# Reshaping a minibinder against shikimate 5-dehydrogenase

The target is shikimate 5-dehydrogenase from Enterobacteriaceae, possibly just one domain of it: MVISGNTRLIAHLGYPTASFKAPMIYNPWFVDQQVDVKVVPMGVRPEDYAAFIPPLFTMTNIIGALVTMPHKIATCDLVQRLSPTAAIAGACNAIRREADGSLSGDMFDGEGFVLGLRRKGFNPQGTRALVVGSGGWDRLSPPPSRRRGSAP

The starting design is a minibinder of 89 residues: VDSFEELLAEFEGSGDPDDAILRSDLDPMMYGAPYLLRVDPEFRRKVLNGELSDFDEDDAEDPEDLLERKFLKFMRRNIDLFLEIADEF

A model of the two together, with the target as the first chain:
């Protein structure tokens, strides 16, 4: 069965929703991995967005949100914490609820996928568009030991 | 690890599976892979030839590597979907 009362939801927020692509990758991926989570397109007009966010996160089966156009910038004003990446970008593409009930925003940029390819001996040519410039690339790379669950 | 959610939690270093799912490599896997299919002809060729899906999961160095090996196989099985998405970047 595709969805049940036990299914957890990721709200995919934007406007309009017809062109949303994340559900087309994430939902088959979650099925393949036997994870009972669905990414659900939710169209919210810009004038309604700020009023929508607090009550959305009172829902008990919402585990987070993915945010796209036109709400990425406005999200920064609606969360209580910003990741360093989101603060620098002035935009969020993700929201999560913290243990204390507050909201935090992040800006995912694909860096982890690129780093994983490099570990397998591939050096993708488009990586500079995903990682800030030559100097920025070095500053954004995590220490190798942190990827294994241990501290340096 | 016994489940995908536990794998994600180990990778992110969090004890909360819900936080791990959202904070995991989902964004890098989603935004990274379709973008590279559009802009990197070598990557695109290797994916279409099946070259990036031959990694043995038993050889994974850590949970992040294991998750990525699983994702690359998933991408191969669903390549038409990924190409459709890539063409819209």
């Amino acid at each position: 069965m595709v969805i049940s009362g036990n299914t957890r939801l990721i709200a995919h927020l934007g406007y309009p929703t017809a062109s949303f692509k994340a559900p087309m990758i994430y939902n088959p991926w979650f099925v393949d991995q036997q994870v009972d989570v669905k990414v659900v397109p939710m169209g919210v007009r810009p004038e309604d967005y700020a009023a929508f966010i607090p009550p959305l996160f009172t829902m008990t089966n919402i585990i987070g949100a993915l945010v796209t156009m036109p709400h990425k910038i406005a999200t920064c004003d609606l969360v209580q914490r910003l990741s360093p990446t989101a603060a620098i970008a002035g935009a969020c593409n993700a929201i999560r609820r913290e243990a204390d009930g507050s909201l935090s925003g992040d800006m995912f940029d694909g860096e982890g996928f690129v780093l994983g390819l490099r570990r397998k001996g591939f050096n993708p040519q488009g990586t500079r568009a995903l990682v800030v410039g030559s100097g920025g690339w070095d500053r954004l790379s995590p220490p190798p030991s942190r990827r294994r669950g241990s501290a340096p | 690890v016994d489940s995908f959610e536990e794998l994600l939690a180990e990778f992110e270093g969090s004890g909360d599976p819900d936080d791990a799912i959202l904070r995991s490599d989902l964004d890098p896997m989603m935004y990274g892979a379709p973008y590279l299919l559009r802009v990197d002809p070598e990557f695109r060729r290797k994916v279409l030839n099946g070259e990036l899906s031959d990694f043995d999961e038993d050889d994974a160095e850590d949970p992040e590597d294991l998750l990525e090996r699983k994702f690359l196989k998933f991408m191969r099985r669903n390549i038409d979907l990924f190409l459709e998405i890539a063409d819209e970047f």

The site combines an oily surface, including target Tyr26, Trp29, Phe30, Phe108 and Phe113, with charged groups such as target Arg8, Lys21, Asp32, Arg96, Arg119 and Lys120. The binder meets it with five helices and their loops. Every structure and binding verdict here is computed, and none has been measured.

Each candidate adds substitutions to the reference, the best design so far, and is compared with it. Residues belong to the binder unless labelled as the target's.

## Ile21 to Leu, Glu61 to Trp, Lys70 to Tyr

This candidate ranks far lower than the starting design. In the reference, Ile21 on helix 2 rests against target Phe30, while Glu61 and Lys70 only graze the target. Two charged side chains become bulky aromatics, but no reliable pose emerges, so the cause cannot be traced.

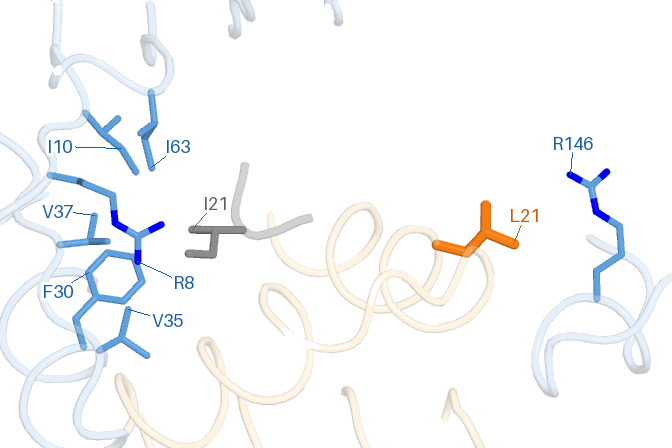
Ile21 to Leu, overlaid on the reference pose near target Phe30, Val35 and Ile63, with the old side chain gray, the new one orange and target residues blue. These views use one predicted model apiece and draw its polar contacts as dashes; the description keeps to bonds found in a majority of the models.

## Leu22 to Phe, Lys70 to Arg, Glu88 to Asp

These substitutions are predicted to be tolerated, with no clear gain, so the reference stays. On helix 2, Leu22 meets target Ile10, and the larger Phe also reaches target Gly64, Ala65, Arg96 and Phe108. Arg70 gains a hydrogen bond to target Gln33, and Asp88 preserves the salt bridge to target Lys21. Extra contacts do not automatically improve a design.

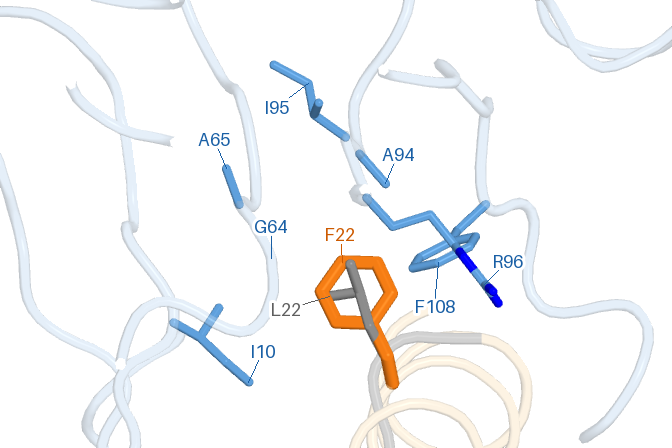
Leu22 to Phe among target Ile10, Ala65, Arg96 and Phe108.

## Leu22 to Phe, Asp25 to Val, Leu67 to Phe

Predicted affinity is higher, and this candidate becomes the reference. Phe22 again spreads across the patch around target Ile10. Asp25 hardly engages the target, whereas Val25 lies against target Tyr26 and Phe30 and takes over from Leu26 a backbone hydrogen bond to that tyrosine. On helix 5, Phe67 keeps leucine's contact with target Trp29.

Replacing a carboxylate with a nonpolar group plausibly suits these aromatic neighbours, though no substitution can be credited alone.

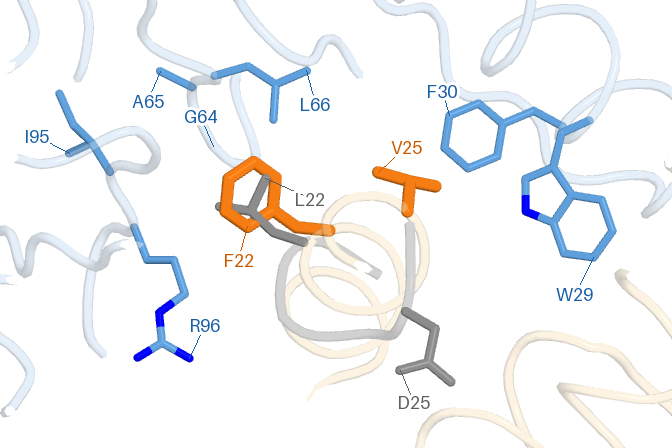
Leu22 to Phe and Asp25 to Val, with target Phe30, Leu66 and Arg96.

## Phe55 to Tyr, Phe74 to Met

The pair is predicted to diminish binding. Loop residue Phe55 leans on target Lys120, but Tyr finds no lasting partner. On helix 5, Met74 keeps target Trp29 and reaches target Ile25, giving up target Pro28 and Asp32 as the pose shifts. A flexible chain may cover this patch less well than a flat ring.

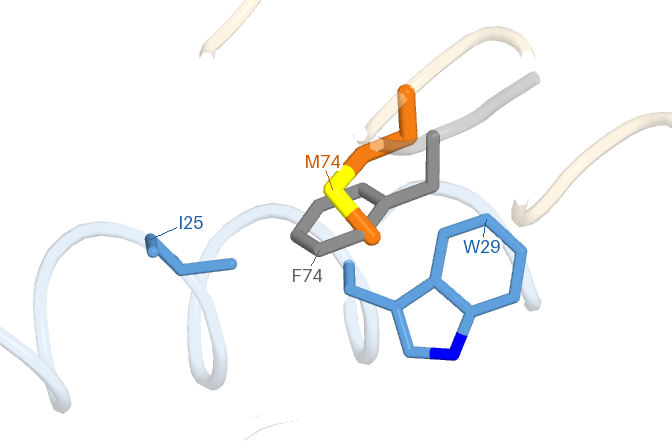
Phe74 to Met beside target Ile25 and Trp29, with the old binder overlaid on the new pose.

## Asp27 to Thr, Leu52 to Met

The design ranks lower with these two loop changes. Asp27 only brushes target Gly112 and Phe113, and Thr makes no steady contact. Leu52 sits against target Phe122, which Met fails to hold. Losing that hydrophobic contact is a possible cause.

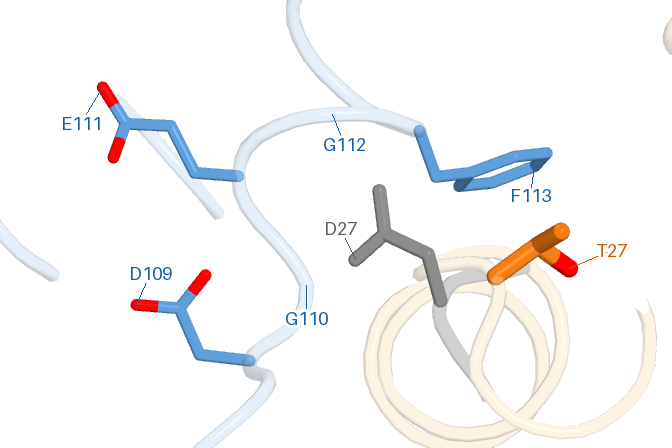
Asp27 to Thr beside the target stretch from Asp109 to Phe113.

## Phe4 to Gln, Asp65 to Tyr, Ile85 to Leu

Here predicted affinity is lower. Phe4 on helix 1 covers target Trp29, Gln33 and Val35, and Asp65 on helix 5 forms a salt bridge with target Lys120. Neither replacement holds a contact, although Leu85 keeps isoleucine's partners. The binder moves and Glu68 loses its salt bridges too, so both packing and charge pairing may contribute.

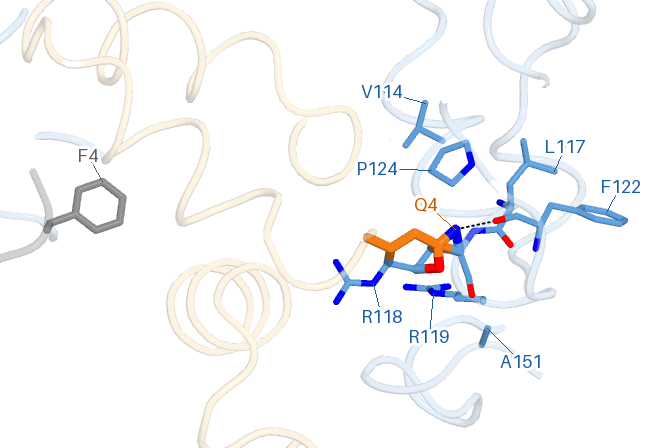
Phe4 to Gln, with the old binder overlaid on the new pose and target Leu117, Arg119 and Phe122 drawn.

## Ile21 to Thr, Phe71 to Met, Leu81 to Glu

This set is predicted to be severely damaging. Ile21 touches target Phe30, Val35, Val37 and Ile63, and the smaller, more polar Thr retains only the first. On helix 5, Met71 loses target Trp29, while Glu81 exchanges target Met24 and Pro28 for Ile25 in a shifted pose. All three changes seem to weaken the match to nonpolar surfaces.

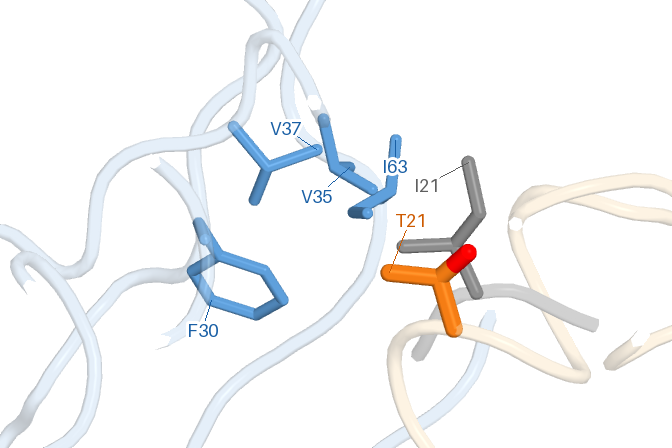
Ile21 to Thr among target Phe30, Val35, Val37 and Ile63.

## Asp18 to Val, Tyr31 to Met, Arg77 to Tyr

The candidate ranks far below the reference. Val18 on helix 2 cannot keep aspartate's salt bridge to target Arg8, and Tyr77 on helix 5 forfeits arginine's bridge to target Asp32. On helix 3, position 31 moves from target Trp137 to Asn93 and Phe108 as the binder resettles. The lost charge pairs and aromatic contact may all help set its orientation.

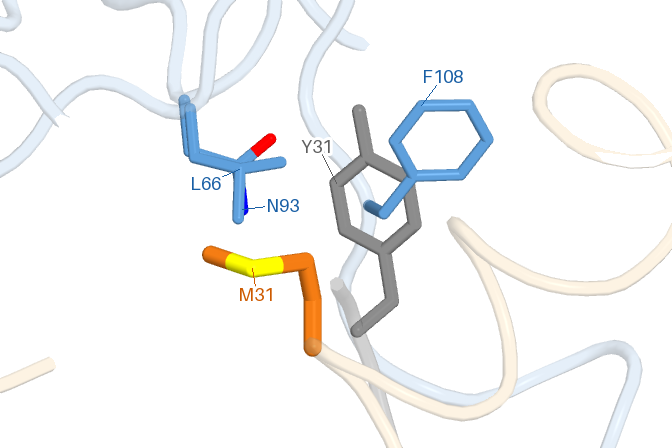
Tyr31 to Met near target Leu66, Asn93 and Phe108, with the old binder overlaid on the new pose.

## Asp27 to Val, Pro34 to Arg, Asp40 to Ser

Predicted affinity falls sharply. Val27 gains contact with target Phe108 and Phe113, but Arg34 on helix 3 loses proline's contact with target Ile25. Ser40, in the following loop, drops the hydrogen bond to the backbone of target Gln125. The pose changes, perhaps because a long, charged arginine fits poorly in place of a compact proline.

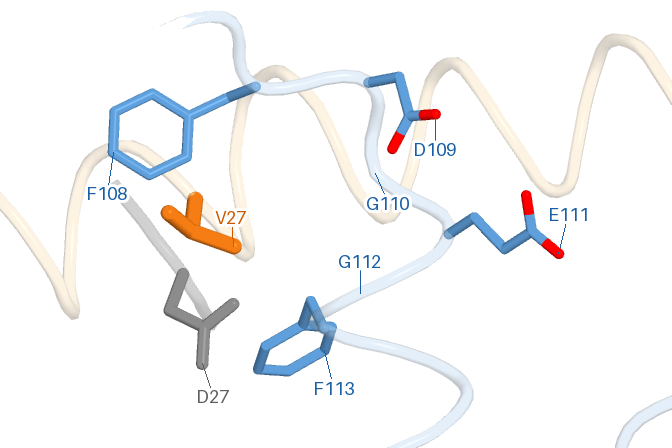
Asp27 to Val alongside target Phe108 and Phe113.

## Asp27 to Leu, Met29 to Thr, Glu68 to Gln

Together these are predicted to diminish binding. Leu27 reaches target Phe108, while Thr29 loses a faint contact with target Tyr26. On helix 5, Gln68 replaces salt bridges to target Arg119 and Lys120 with hydrogen bonds to that lysine and the backbone of target Phe113. A neutral amide may be a poorer partner for this basic patch.

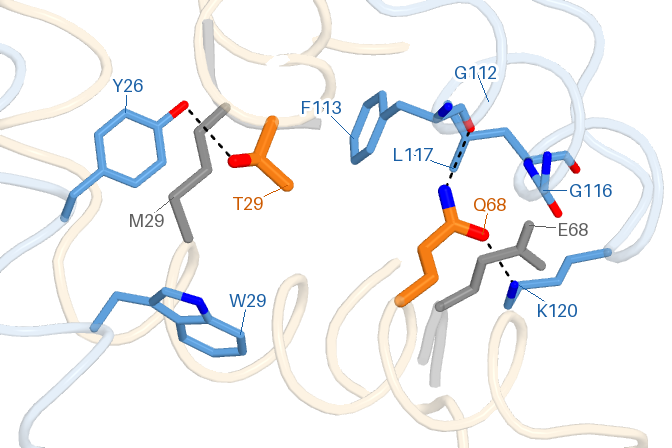
Glu68 to Gln and Met29 to Thr, with target Tyr26, Phe113 and Lys120.

## Met30 to Asp, Ala33 to Val, Lys46 to Arg

The ranking is essentially unchanged, and the reference is kept. On helix 3, Asp30 leaves target Tyr26 to hydrogen bond with target Asn93 in an altered pose. Val33 still meets target Phe113, and Arg46 on helix 4 still meets target Phe122. Gains and losses may simply cancel.

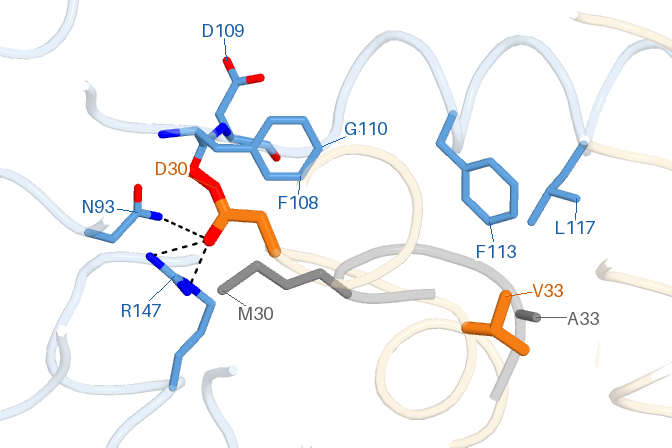
Met30 to Asp and Ala33 to Val, with target Asn93, Phe108 and Phe113.

## Asp27 to Arg, Phe55 to Leu, Arg76 to Gln

This combination is predicted to be advantageous and is carried forward. Leu55 preserves the loop's contact with target Lys120, so a ring appears unnecessary there. Neither Arg27 nor Gln76 holds onto the target. Elsewhere, Asp65 and Arg69 settle against target Arg119 and Lys120 respectively, while Glu68 loses its bridge to target Arg119. These contacts do not clearly explain the gain.

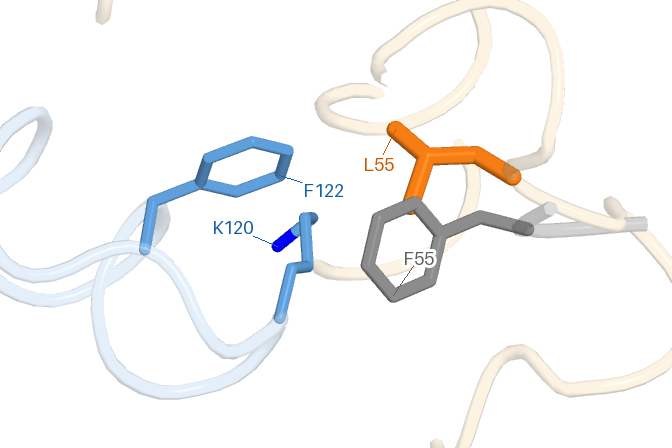
Phe55 to Leu next to target Lys120 and Phe122.

## Glu12 to Leu, Lys70 to Arg, Glu88 to Asp

The candidate ranks higher and becomes the reference. Position 12 on helix 1 stays out of steady contact, position 70 still skims target Trp29 and Gln33, and the shorter Asp88 keeps the bridge to target Lys21. The interface offers little explanation. Arg70 and Asp88 brought no net gain in an earlier combination, which suggests a role for Leu12 or the changed background.

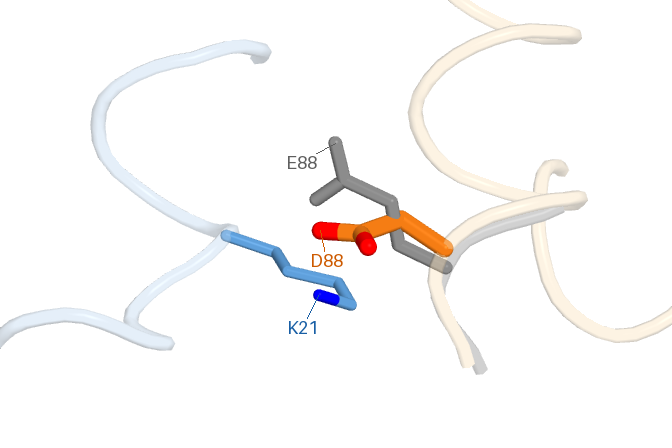
Glu88 to Asp beside target Lys21.

## Glu64 to Gln, Leu72 to Ala

These helix 5 substitutions lower predicted affinity. Position 64 makes only glancing contact with target Arg119 in either form. Leu72 lies against target Leu117 and Lys120, and alanine's methyl group reaches neither. Lost packing is a likely contributor, though removing a negative charge near the basic patch could also matter.

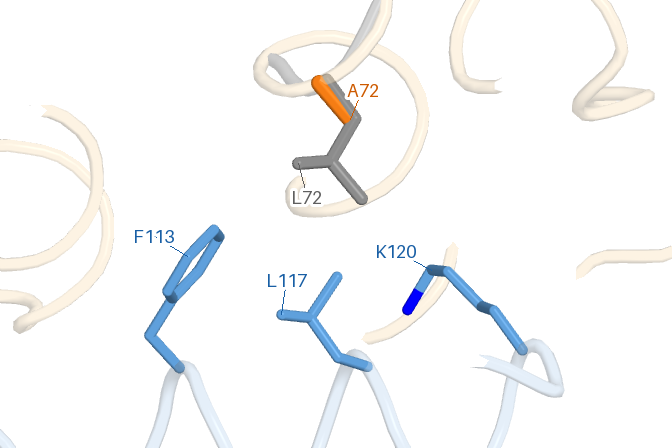
Leu72 to Ala near target Phe113, Leu117 and Lys120.

## Val25 to Met, Tyr31 to Ile, Leu72 to Tyr

Binding is predicted to be greatly diminished. Met25 keeps valine's partners and adds target Ile10, but the pose shifts. Tyr31 spans target Tyr26, Gly135 and Trp137, whereas Ile scarcely reaches the first. Tyr72 loses leucine's contacts, as Ala did, suggesting that this position depends on shape more than bulk.

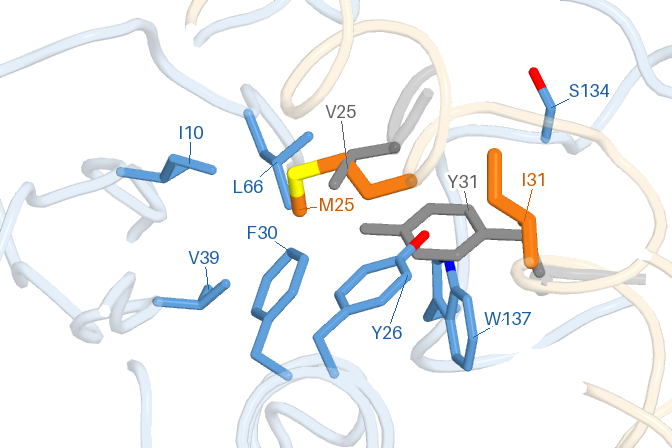
Val25 to Met and Tyr31 to Ile, with target Ile10, Tyr26, Phe30 and Trp137.

## Asp19 to Thr, Leu36 to Pro, Glu68 to Leu

This design ranks far lower. In the reference, Asp19 pairs with target Arg96, Glu68 pairs with target Lys120, and Leu36 nestles against target Phe113 and Pro124. The candidate cannot be placed with confidence. It removes both charges, and proline, lacking a backbone amide hydrogen, may also distort helix 3.

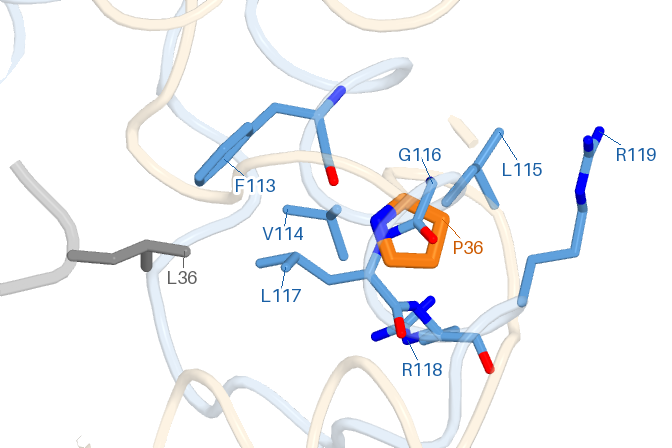
Leu36 to Pro, overlaid on the reference pose beside target residues Phe113 to Arg119.

## Leu26 to Phe, Phe82 to Met

The pair is predicted to boost binding, giving a new reference. At the end of helix 2, Phe26 keeps leucine's contacts with target Ala94 and Phe108 and extends to target Leu66 and Asn93. On helix 5, Met82 lets go of target Ile25. The larger ring at position 26 may fill its hollow well enough to outweigh that loss, although neither change is tested alone.

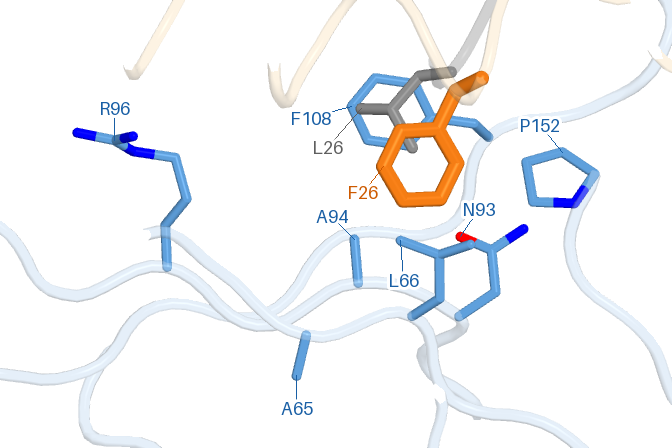
Leu26 to Phe among target Leu66, Asn93, Ala94 and Phe108.

## Leu36 to Val, Asp88 to Trp

Predicted affinity is much lower. Val36 retains target Phe113 but no longer reaches target Pro124. Near the binder's end, Trp88 lies along target Ala18 to Lys21, sacrificing the salt bridge and backbone hydrogen bond to that lysine. Broader coverage may be a poor trade for those polar bonds, and valine's weaker helix preference could add to the cost.

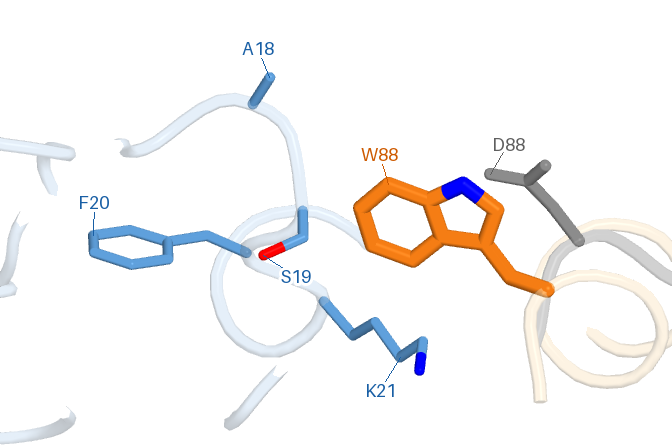
Asp88 to Trp beside target Ala18, Ser19, Phe20 and Lys21.

## The final design

The best design overall is the candidate that introduces Leu26 to Phe and Phe82 to Met: VDSFEELLAEFLGSGDPDDAIFRSVFRPMMYGAPYLLRVDPEFRRKVLNGELSDLDEDDAEDPEDLFERRFLKFMQRNIDLMLEIADDF

It also inherits Leu12, Phe22, Val25, Arg27, Leu55, Phe67, Arg70, Gln76 and Asp88. It ranks far higher than the starting design, and its interface is predicted with confidence.

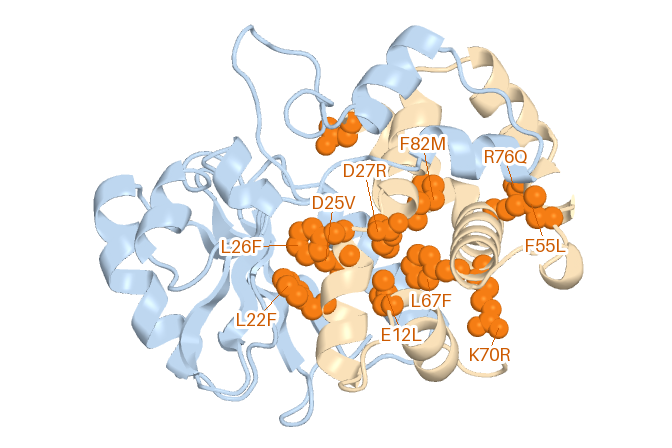
The final complex, with the target pale blue, the binder pale orange and side chains that differ from the start as orange spheres.

## What this target wants from a binder

The predictions favor a hydrophobic face on helix 2: Ile21 and Val25 against target Phe30, with rings at positions 22 and 26 around target Ala94. They also favor Tyr31 by target Trp137, Leu36 by target Phe113 and Pro124, and phenylalanines at 4, 67, 71 and 74 around target Trp29. Leucines at 52, 55 and 72 suit target Phe122 and the long side chain of target Lys120.

Around this packing, the models prefer complementary charges: acids at 18, 19 and 88 for target Arg8, Arg96 and Lys21 respectively, acids at 65 and 68 for target Lys120, and Arg77 for target Asp32.

Because substitutions come in groups, these preferences are inferences. The predictions argue against removing those salt bridges, shrinking the hydrophobic anchors at 21, 36 and 72, or putting proline at 36. They favor added bulk mainly where it extends a nonpolar contact and leaves the surrounding charge pairs intact.